Sequence changes in a minibinder against a winged helix-turn-helix protein

The target is a winged helix-turn-helix domain-containing protein from a Rhodospirillaceae bacterium.

Target sequence: MKTSDTSTNRYKENPSQTTQILWYLKEGNTLNPLQALDMFGCFRLGARIWDIRDMGINVKTTLITTSTGKVVAEYQLQKSYIQTKMDFNN

Starting binder sequence: MLELIKEYIKNGILKIEEDDEGNYILEFNDEELNLRLNPLVDSLEKAREVFEQAAEVVKEEIEYYSEEDRKALRAIYELFKEVAEILASQ

Structure prediction before any mutation:
Amino acid sequence: MKTSDTSTNRYKENPSQTTQILWYLKEGNTLNPLQALDMFGCFRLGARIWDIRDMGINVKTTLITTSTGKVVAEYQLQKSYIQTKMDFNN
Amino acid sequence: MLELIKEYIKNGILKIEEDDEGNYILEFNDEELNLRLNPLVDSLEKAREVFEQAAEVVKEEIEYYSEEDRKALRAIYELFKEVAEILASQ
């Protein structure tokens, strides 16, 4: 239940597509455009990846073949970025 | 097919290896752009299709890179198209 204090910045009520996608990638997941549309309603995943790179975050792009034989871009964060998270959980 | 592809392999830009089962392991990796292509295909015709489609994905991705990097992306697009044309000349 949200608080009755309405002095907060209204654009903080819902995380942006870029923020949702970044959270998903930070968990060590990969993401392609079909997944982004299904999971986040994102039609332009490449543009969201550009936003993430603009923040200074390294994003690896792998051109993969789907089961239907189509080539698509698949994105993930560099392993060194997520390695620190694993160390803290032990 | 082979002289331009051999030059790319010799310079480490492109890797093409045939495995013990007659499949082709193809690899392209640009570490500065964090961009990779690494399909496994069972024929040179499928390799051609992969490079042709990968070229089109790279072309679509160009707008999602900084102006500084776009020249490199265009060069990769041309490389993938050239490899596809060489493979088509079988």
């Amino acid at each position: 239940m949200k608080t009755s204090d309405t002095s907060t910045n209204r654009y903080k009520e819902n995380p942006s597509q870029t923020t949702q996608i970044l959270w998903y990638l930070k968990e060590g997941n990969t993401l392609n455009p079909l997944q982004a549309l299904d999971m986040f309603g994102c039609f332009r995943l490449g543009a969201r990846i550009w936003d993430i790179r603009d923040m200074g975050i390294n994003v690896k792009t792998t051109l993969i073949t789907t089961s239907t034989g189509k080539v698509v871009a698949e994105y993930q964060l560099q392993k060194s970025y997520i390695q620190t998270k694993m160390d803290f959980n032990n | 097919m082979l002289e331009l592809i051999k030059e790319y392999i010799k310079n480490g830009i492109l890797k093409i290896e045939e495995d013990d089962e007659g499949n082709y392991i193809l690899e392209f990796n640009d570490e500065e752009l964090n961009l990779r292509l690494n399909p496994l295909v069972d024929s040179l015709e499928k390799a051609r299709e992969v490079f042709e489609q990968a070229a089109e994905v790279v072309k679509e991705e160009i707008e999602y890179y900084s102006e500084e990097d776009r020249k490199a992306l265009r060069a990769i697009y041309e490389l993938f198209k050239e490899v596809a044309e060489i493979l088509a000349s079988q």

All structures and binding outcomes described here are computed predictions, not measurements.

Step 1 replaces R with Q at position 36, on the binder's third strand. R36 forms backbone hydrogen bonds with target T61 and L63, and its positive charge lies near target K60. The variant is predicted to bind better and becomes the parent sequence, on which further replacements are made. Q36 keeps the backbone pairing, rests against target K60 and T62, and hydrogen bonds to T62. Relief of charge repulsion and the new polar contact probably both help.

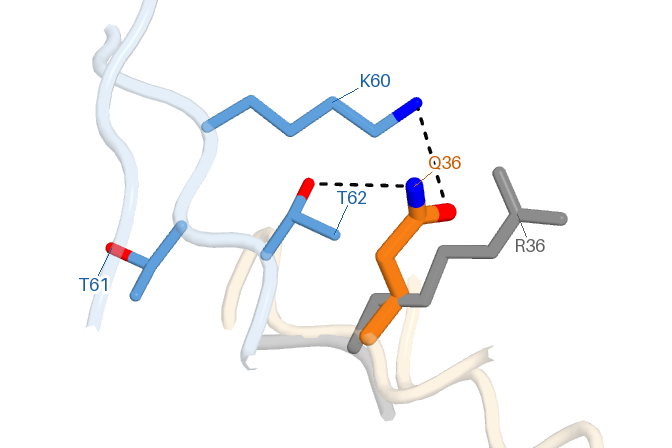
R to Q at position 36, with the old side chain in gray, the new one in orange, and target K60, T61 and T62 in blue. Here and below, any dashes link polar atoms that lie close in one sampled model; only those that persist from model to model count as bonds in the text.

Step 2 combines N to M at position 34 with L to A at position 79. N34, on the third strand, pairs with the backbone of target T61, touches target K60 and Q78, and hydrogen bonds to Q78. L79, in the third helix, has no lasting contact with the target. Predicted affinity is much lower, and the parent sequence stays. The variant cannot be placed reliably on the target. Losing the N34 amide or loosening the binder's own packing could be responsible.

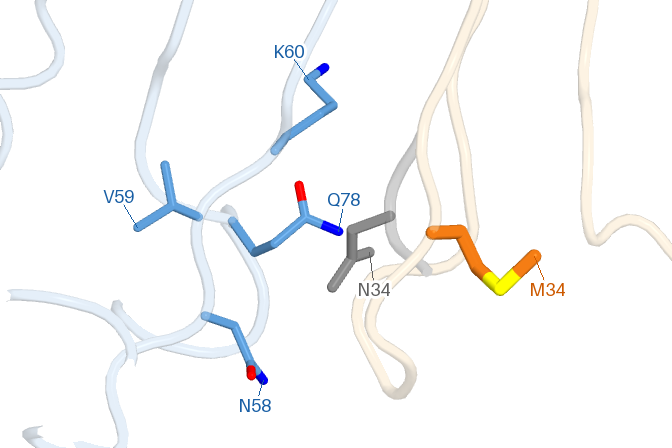
N to M at position 34, with target N58, V59, K60 and Q78.

Step 3 changes E to K at position 63, a binder loop residue that only grazes target W50. Predicted affinity is essentially unchanged, and the replacement is not kept. K63 makes no persistent target contact, which may be why reversing the charge matters so little.

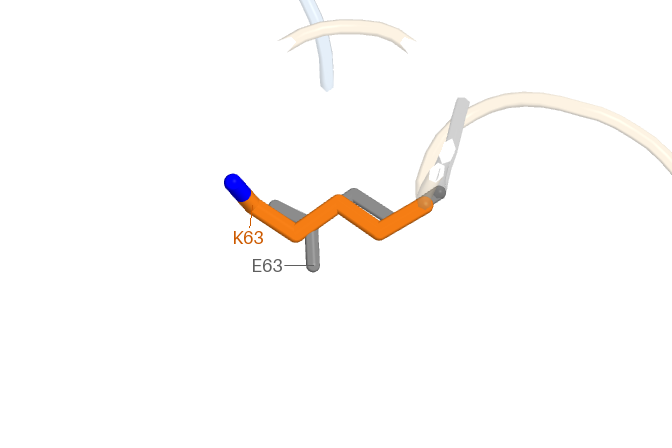
E to K at position 63, with no target residue near enough to show.

Step 4 changes Q to Y at position 36, where glutamine lies against target K60, hydrogen bonds to T62, and pairs with the T61 and L63 backbone. The variant is predicted to bind much worse, so Q36 remains. No dependable bound arrangement emerges. A bulky, rigid ring may be hard to fit beside the paired strands.

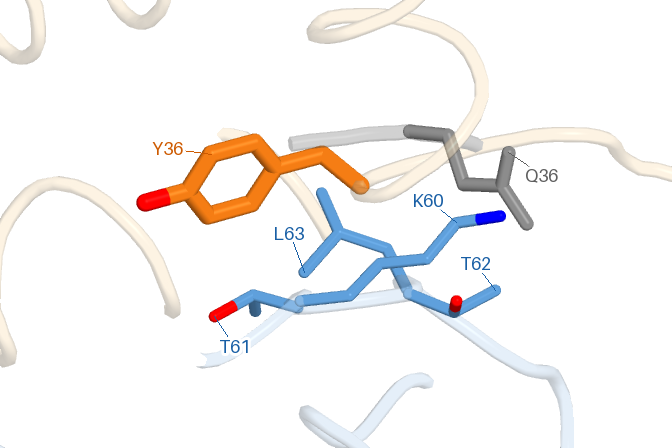
Q to Y at position 36, overlaid on the parent's pose, with target K60, T61, T62 and L63.

Step 5 replaces P with Q at position 39, in a binder loop that lightly touches target T65. Predicted affinity decreases sharply, and P39 is retained. The variant's position on the target is uncertain. So faint a contact does not explain the loss, but proline's restricted backbone may help shape the loop after the binding strand.

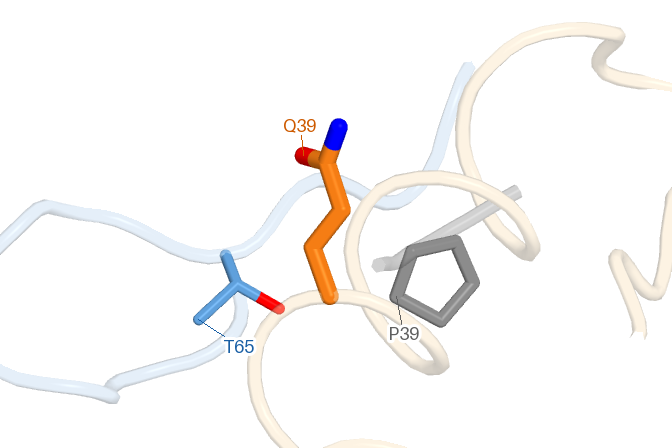
P to Q at position 39, overlaid on the parent's pose, with target T65.

Step 6 changes V to I at position 57, where the binder's second helix meets target L63 and V71. Predicted affinity is lower, and the parent sequence stands. I57 touches target V71 and V72 but no longer L63, while binder V50 gains contact with V71. The extra methyl group may shift the helix away from a snug fit against L63.

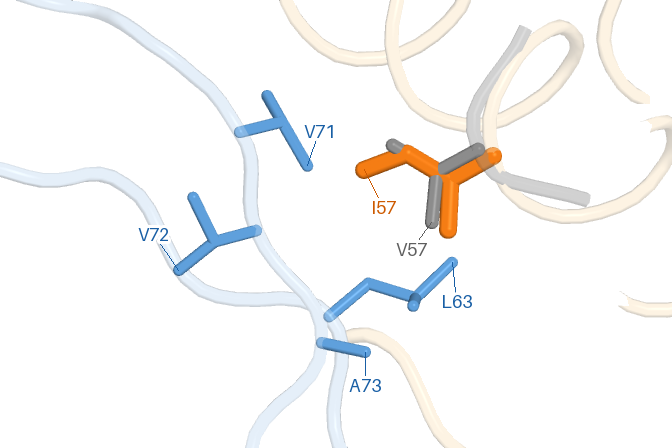
V to I at position 57, with target L63, V71, V72 and A73.

Step 7 replaces Y with R at position 64, a binder loop residue lying against G46 and A47 of a target helix. This variant is predicted to bind worse and is dropped. Its placement is too uncertain to assign contacts. Glycine and alanine leave a shallow surface that probably suits a flat ring better than a flexible, charged chain.

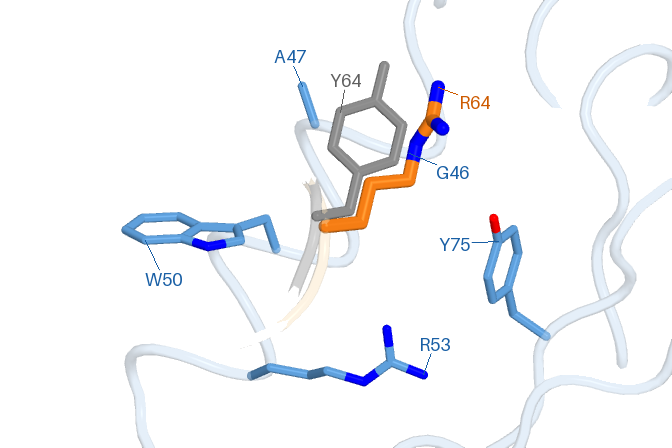
Y to R at position 64, with target G46, A47, W50, R53 and Y75.

Step 8 changes E to H at position 61, in the second helix, where glutamate hydrogen bonds to target Y75. Predicted affinity is far lower, so E61 stays. The modelled complex has no well-defined arrangement. Histidine is shorter and usually neutral, and may be unable to replace the carboxylate as a partner for the tyrosine hydroxyl.

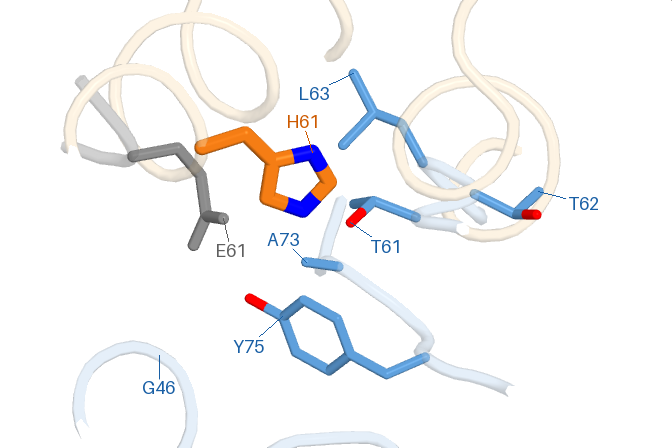
E to H at position 61, overlaid on the parent's pose, with target residues including T61, L63, A73 and Y75.

Step 9 changes Y to E at position 64, exchanging the ring that covers target G46 and A47 for an acid. Predicted affinity decreases, and Y64 is kept. E64 touches target A47 and W50 but leaves G46. Binder Y65 also reaches W50, while binder N34 stops packing against target Q78. With either charge disfavored here, the ring's broad surface seems to be what counts.

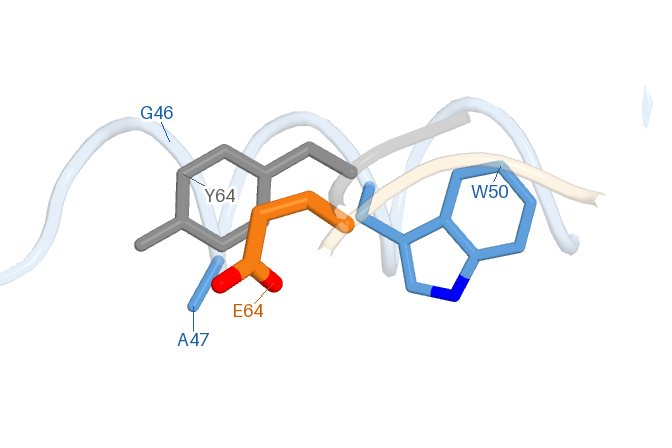
Y to E at position 64, with target G46, A47 and W50.

Step 10 pairs D to E at position 20 with S to A at position 66. Both are binder loop positions without sustained target contact. Predicted affinity increases, and both replacements enter the parent sequence. Neither new residue engages the target steadily, so the contacts do not explain the gain, and neither replacement can be credited alone.

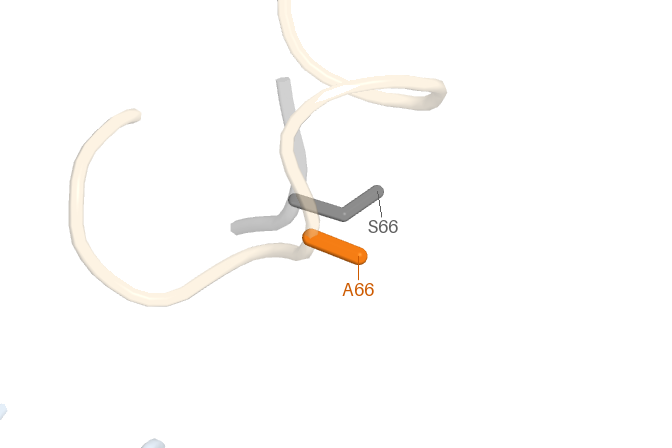
S to A at position 66, with no target residue near enough to show.

Step 11 makes the replacement N to M at position 34 by itself. In this parent, N34 touches target V59, K60 and Q78, with hydrogen bonds to Q78 and the T61 backbone. The variant is predicted to bind far worse and is discarded. It has no reliable bound position. Methionine alone is therefore enough for a loss like that in step 2, probably because it cannot reproduce the amide's hydrogen bond to Q78.

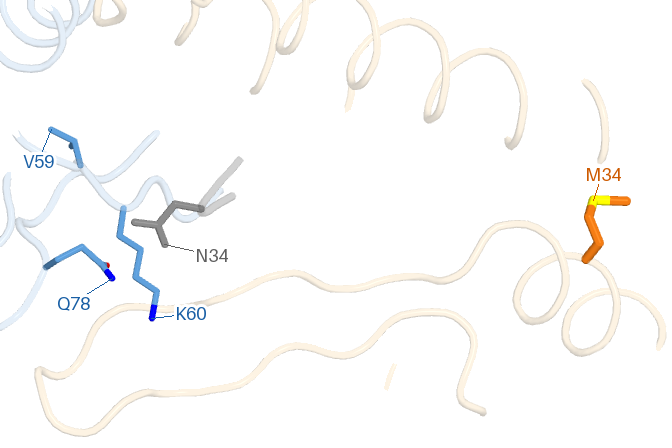
N to M at position 34, overlaid on the parent's pose, with target V59, K60 and Q78.

Step 12 combines N to K at position 38 with A to R at position 54. Binder loop residue N38 brushes target T62 and L63, and A54, in the second helix, brushes target L63 and V71. Predicted affinity decreases greatly, and neither replacement is kept. The prediction does not settle on a binding geometry. Long, charged side chains may crowd this nonpolar patch, though the two effects cannot be separated.

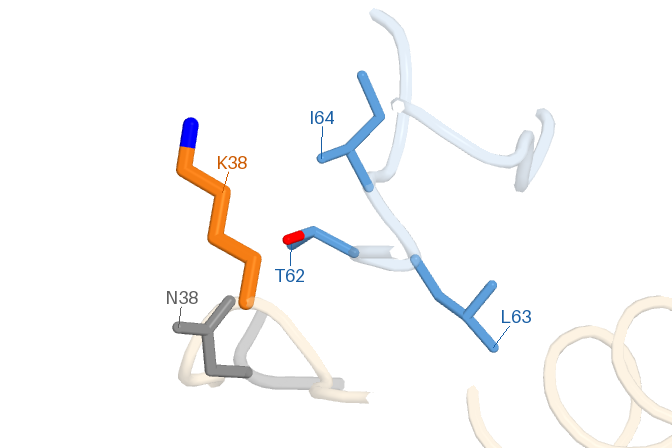
N to K at position 38, with target T62, L63 and I64.

Step 13 changes N to D at position 34 and A to S at position 66. N34 contacts target V59, K60, T61 and Q78, while A66 has no regular target partner. Predicted affinity is lower, leaving the parent sequence in place. D34 keeps the hydrogen bonds to T61 and Q78 but loses the packing against V59 and K60. Binder E61 also loses its packing against target Y75, and binder Y64 its backbone hydrogen bond to target R53. The interface appears looser, but either replacement could contribute, especially as S66 undoes part of step 10.

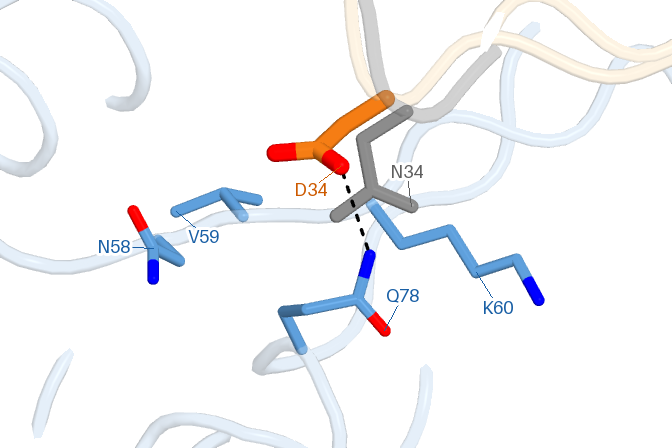
N to D at position 34, with target N58, V59, K60 and Q78.

Step 14 changes Y to F at both positions 64 and 65. Binder Y64 covers target G46 and A47 and has a backbone hydrogen bond to target R53, while binder Y65 both leans on R53 and hydrogen bonds to it. Predicted affinity is about the same, and the parent keeps its tyrosines. The phenylalanines preserve these contacts except for the hydrogen bond from position 65, suggesting that the rings matter more than their hydroxyls.

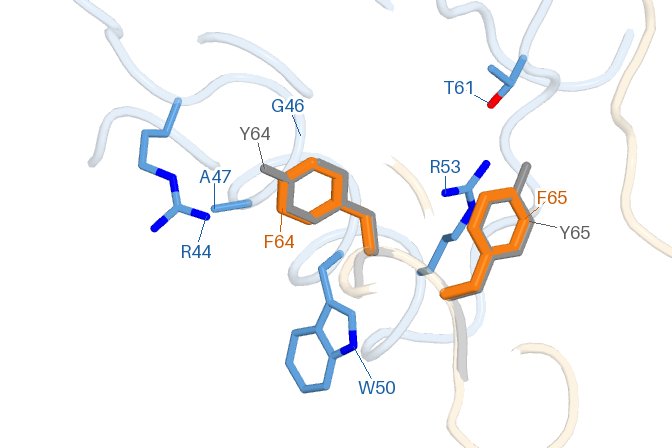
Y to F at positions 64 and 65, with target residues including G46, A47, W50 and R53.

Step 15 combines Q to S at position 36 with E to D at position 49. Q36 pairs with the target strand, touches target K60 and T62, and hydrogen bonds to T62. E49, in the binder's second helix, has no consistent target contact. The variant is predicted to bind better and becomes the parent sequence. S36 packs less but keeps the hydrogen bonds to target T61, T62 and L63, and D49 just reaches target G69. A compact polar residue may suit the strand pairing, although the gain could come from either replacement.

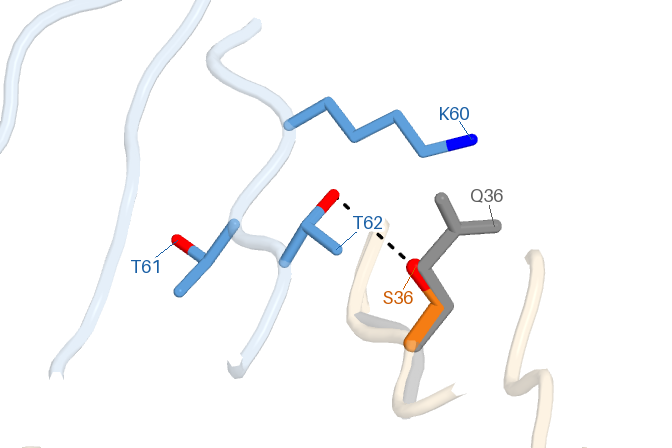
Q to S at position 36, with target K60, T61 and T62.

Step 16 applies N to M at position 34 to the new parent, where N34 touches target K60 and hydrogen bonds to Q78 and the T61 backbone. Predicted affinity is again much lower, and N34 stays. As before, no trustworthy placement results. The apparent need for a short polar side chain persists with serine at position 36.

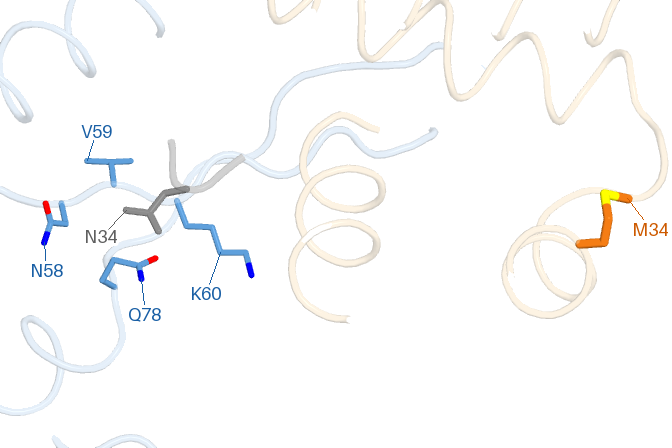
N to M at position 34, overlaid on the parent's pose, with target N58, V59, K60 and Q78.

Step 17 replaces L with I at position 40, a binder loop residue without stable target contact. Predicted affinity is higher, and the replacement is kept. I40 has no stable target contact either, and binder S36 loses its hydrogen bond to target T62, so that bond appears dispensable. The contacts do not account for the improvement.

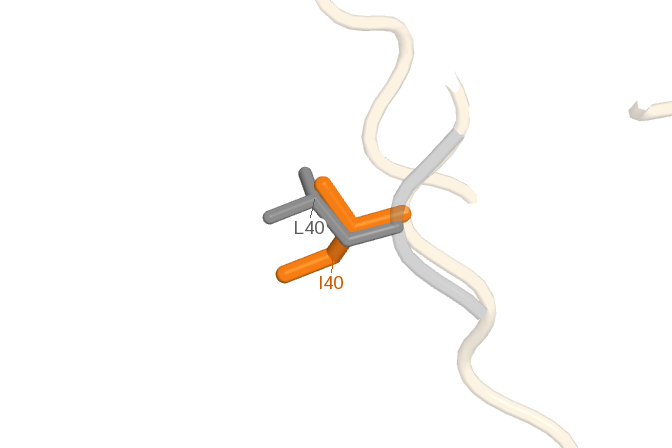
L to I at position 40, with no target residue near enough to show.

The step 17 design is the best overall and is predicted to bind much better than the start. It carries D to E at position 20, R to S at position 36, L to I at position 40, E to D at position 49 and S to A at position 66.

Final binder sequence: MLELIKEYIKNGILKIEEDEEGNYILEFNDEELNLSLNPIVDSLEKARDVFEQAAEVVKEEIEYYAEEDRKALRAIYELFKEVAEILASQ

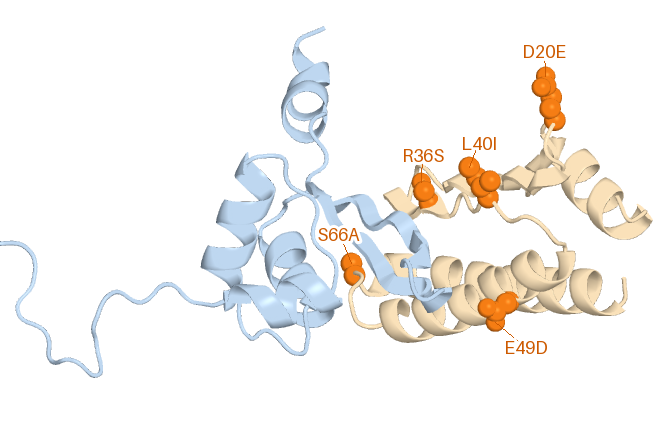
The whole final complex, with the target in pale blue, the binder in pale orange, and side chains that differ from the start as orange spheres.

Against this target, the predictions favor a binder strand, positions 34 to 37, that pairs with the backbone of target T61 and L63. Position 34 does best as asparagine, hydrogen bonded to target Q78, and position 36 as a neutral, nonaromatic polar residue such as serine or glutamine. Binder L35, L37 and V57 supply nonpolar cover for target L63, with V57 also meeting V71. From the second helix, binder Q53 hydrogen bonds to the backbone of target G69 and V71, and glutamate at position 61 partners target Y75. Positions 35, 37 and 53 are never varied, so their roles rest on the modelled structure alone. Aromatic rings at positions 64 and 65, either tyrosine or phenylalanine, suit target G46, A47 and R53.

The predictions disfavor methionine at binder position 34, arginine or tyrosine at 36, glutamine in place of P39, isoleucine at 57, histidine at 61 and a charged residue at 64. Long, positive side chains introduced together at 38 and 54 are also disfavored. Modest loop replacements outside the contact surface can raise predicted affinity, for reasons the contacts do not reveal.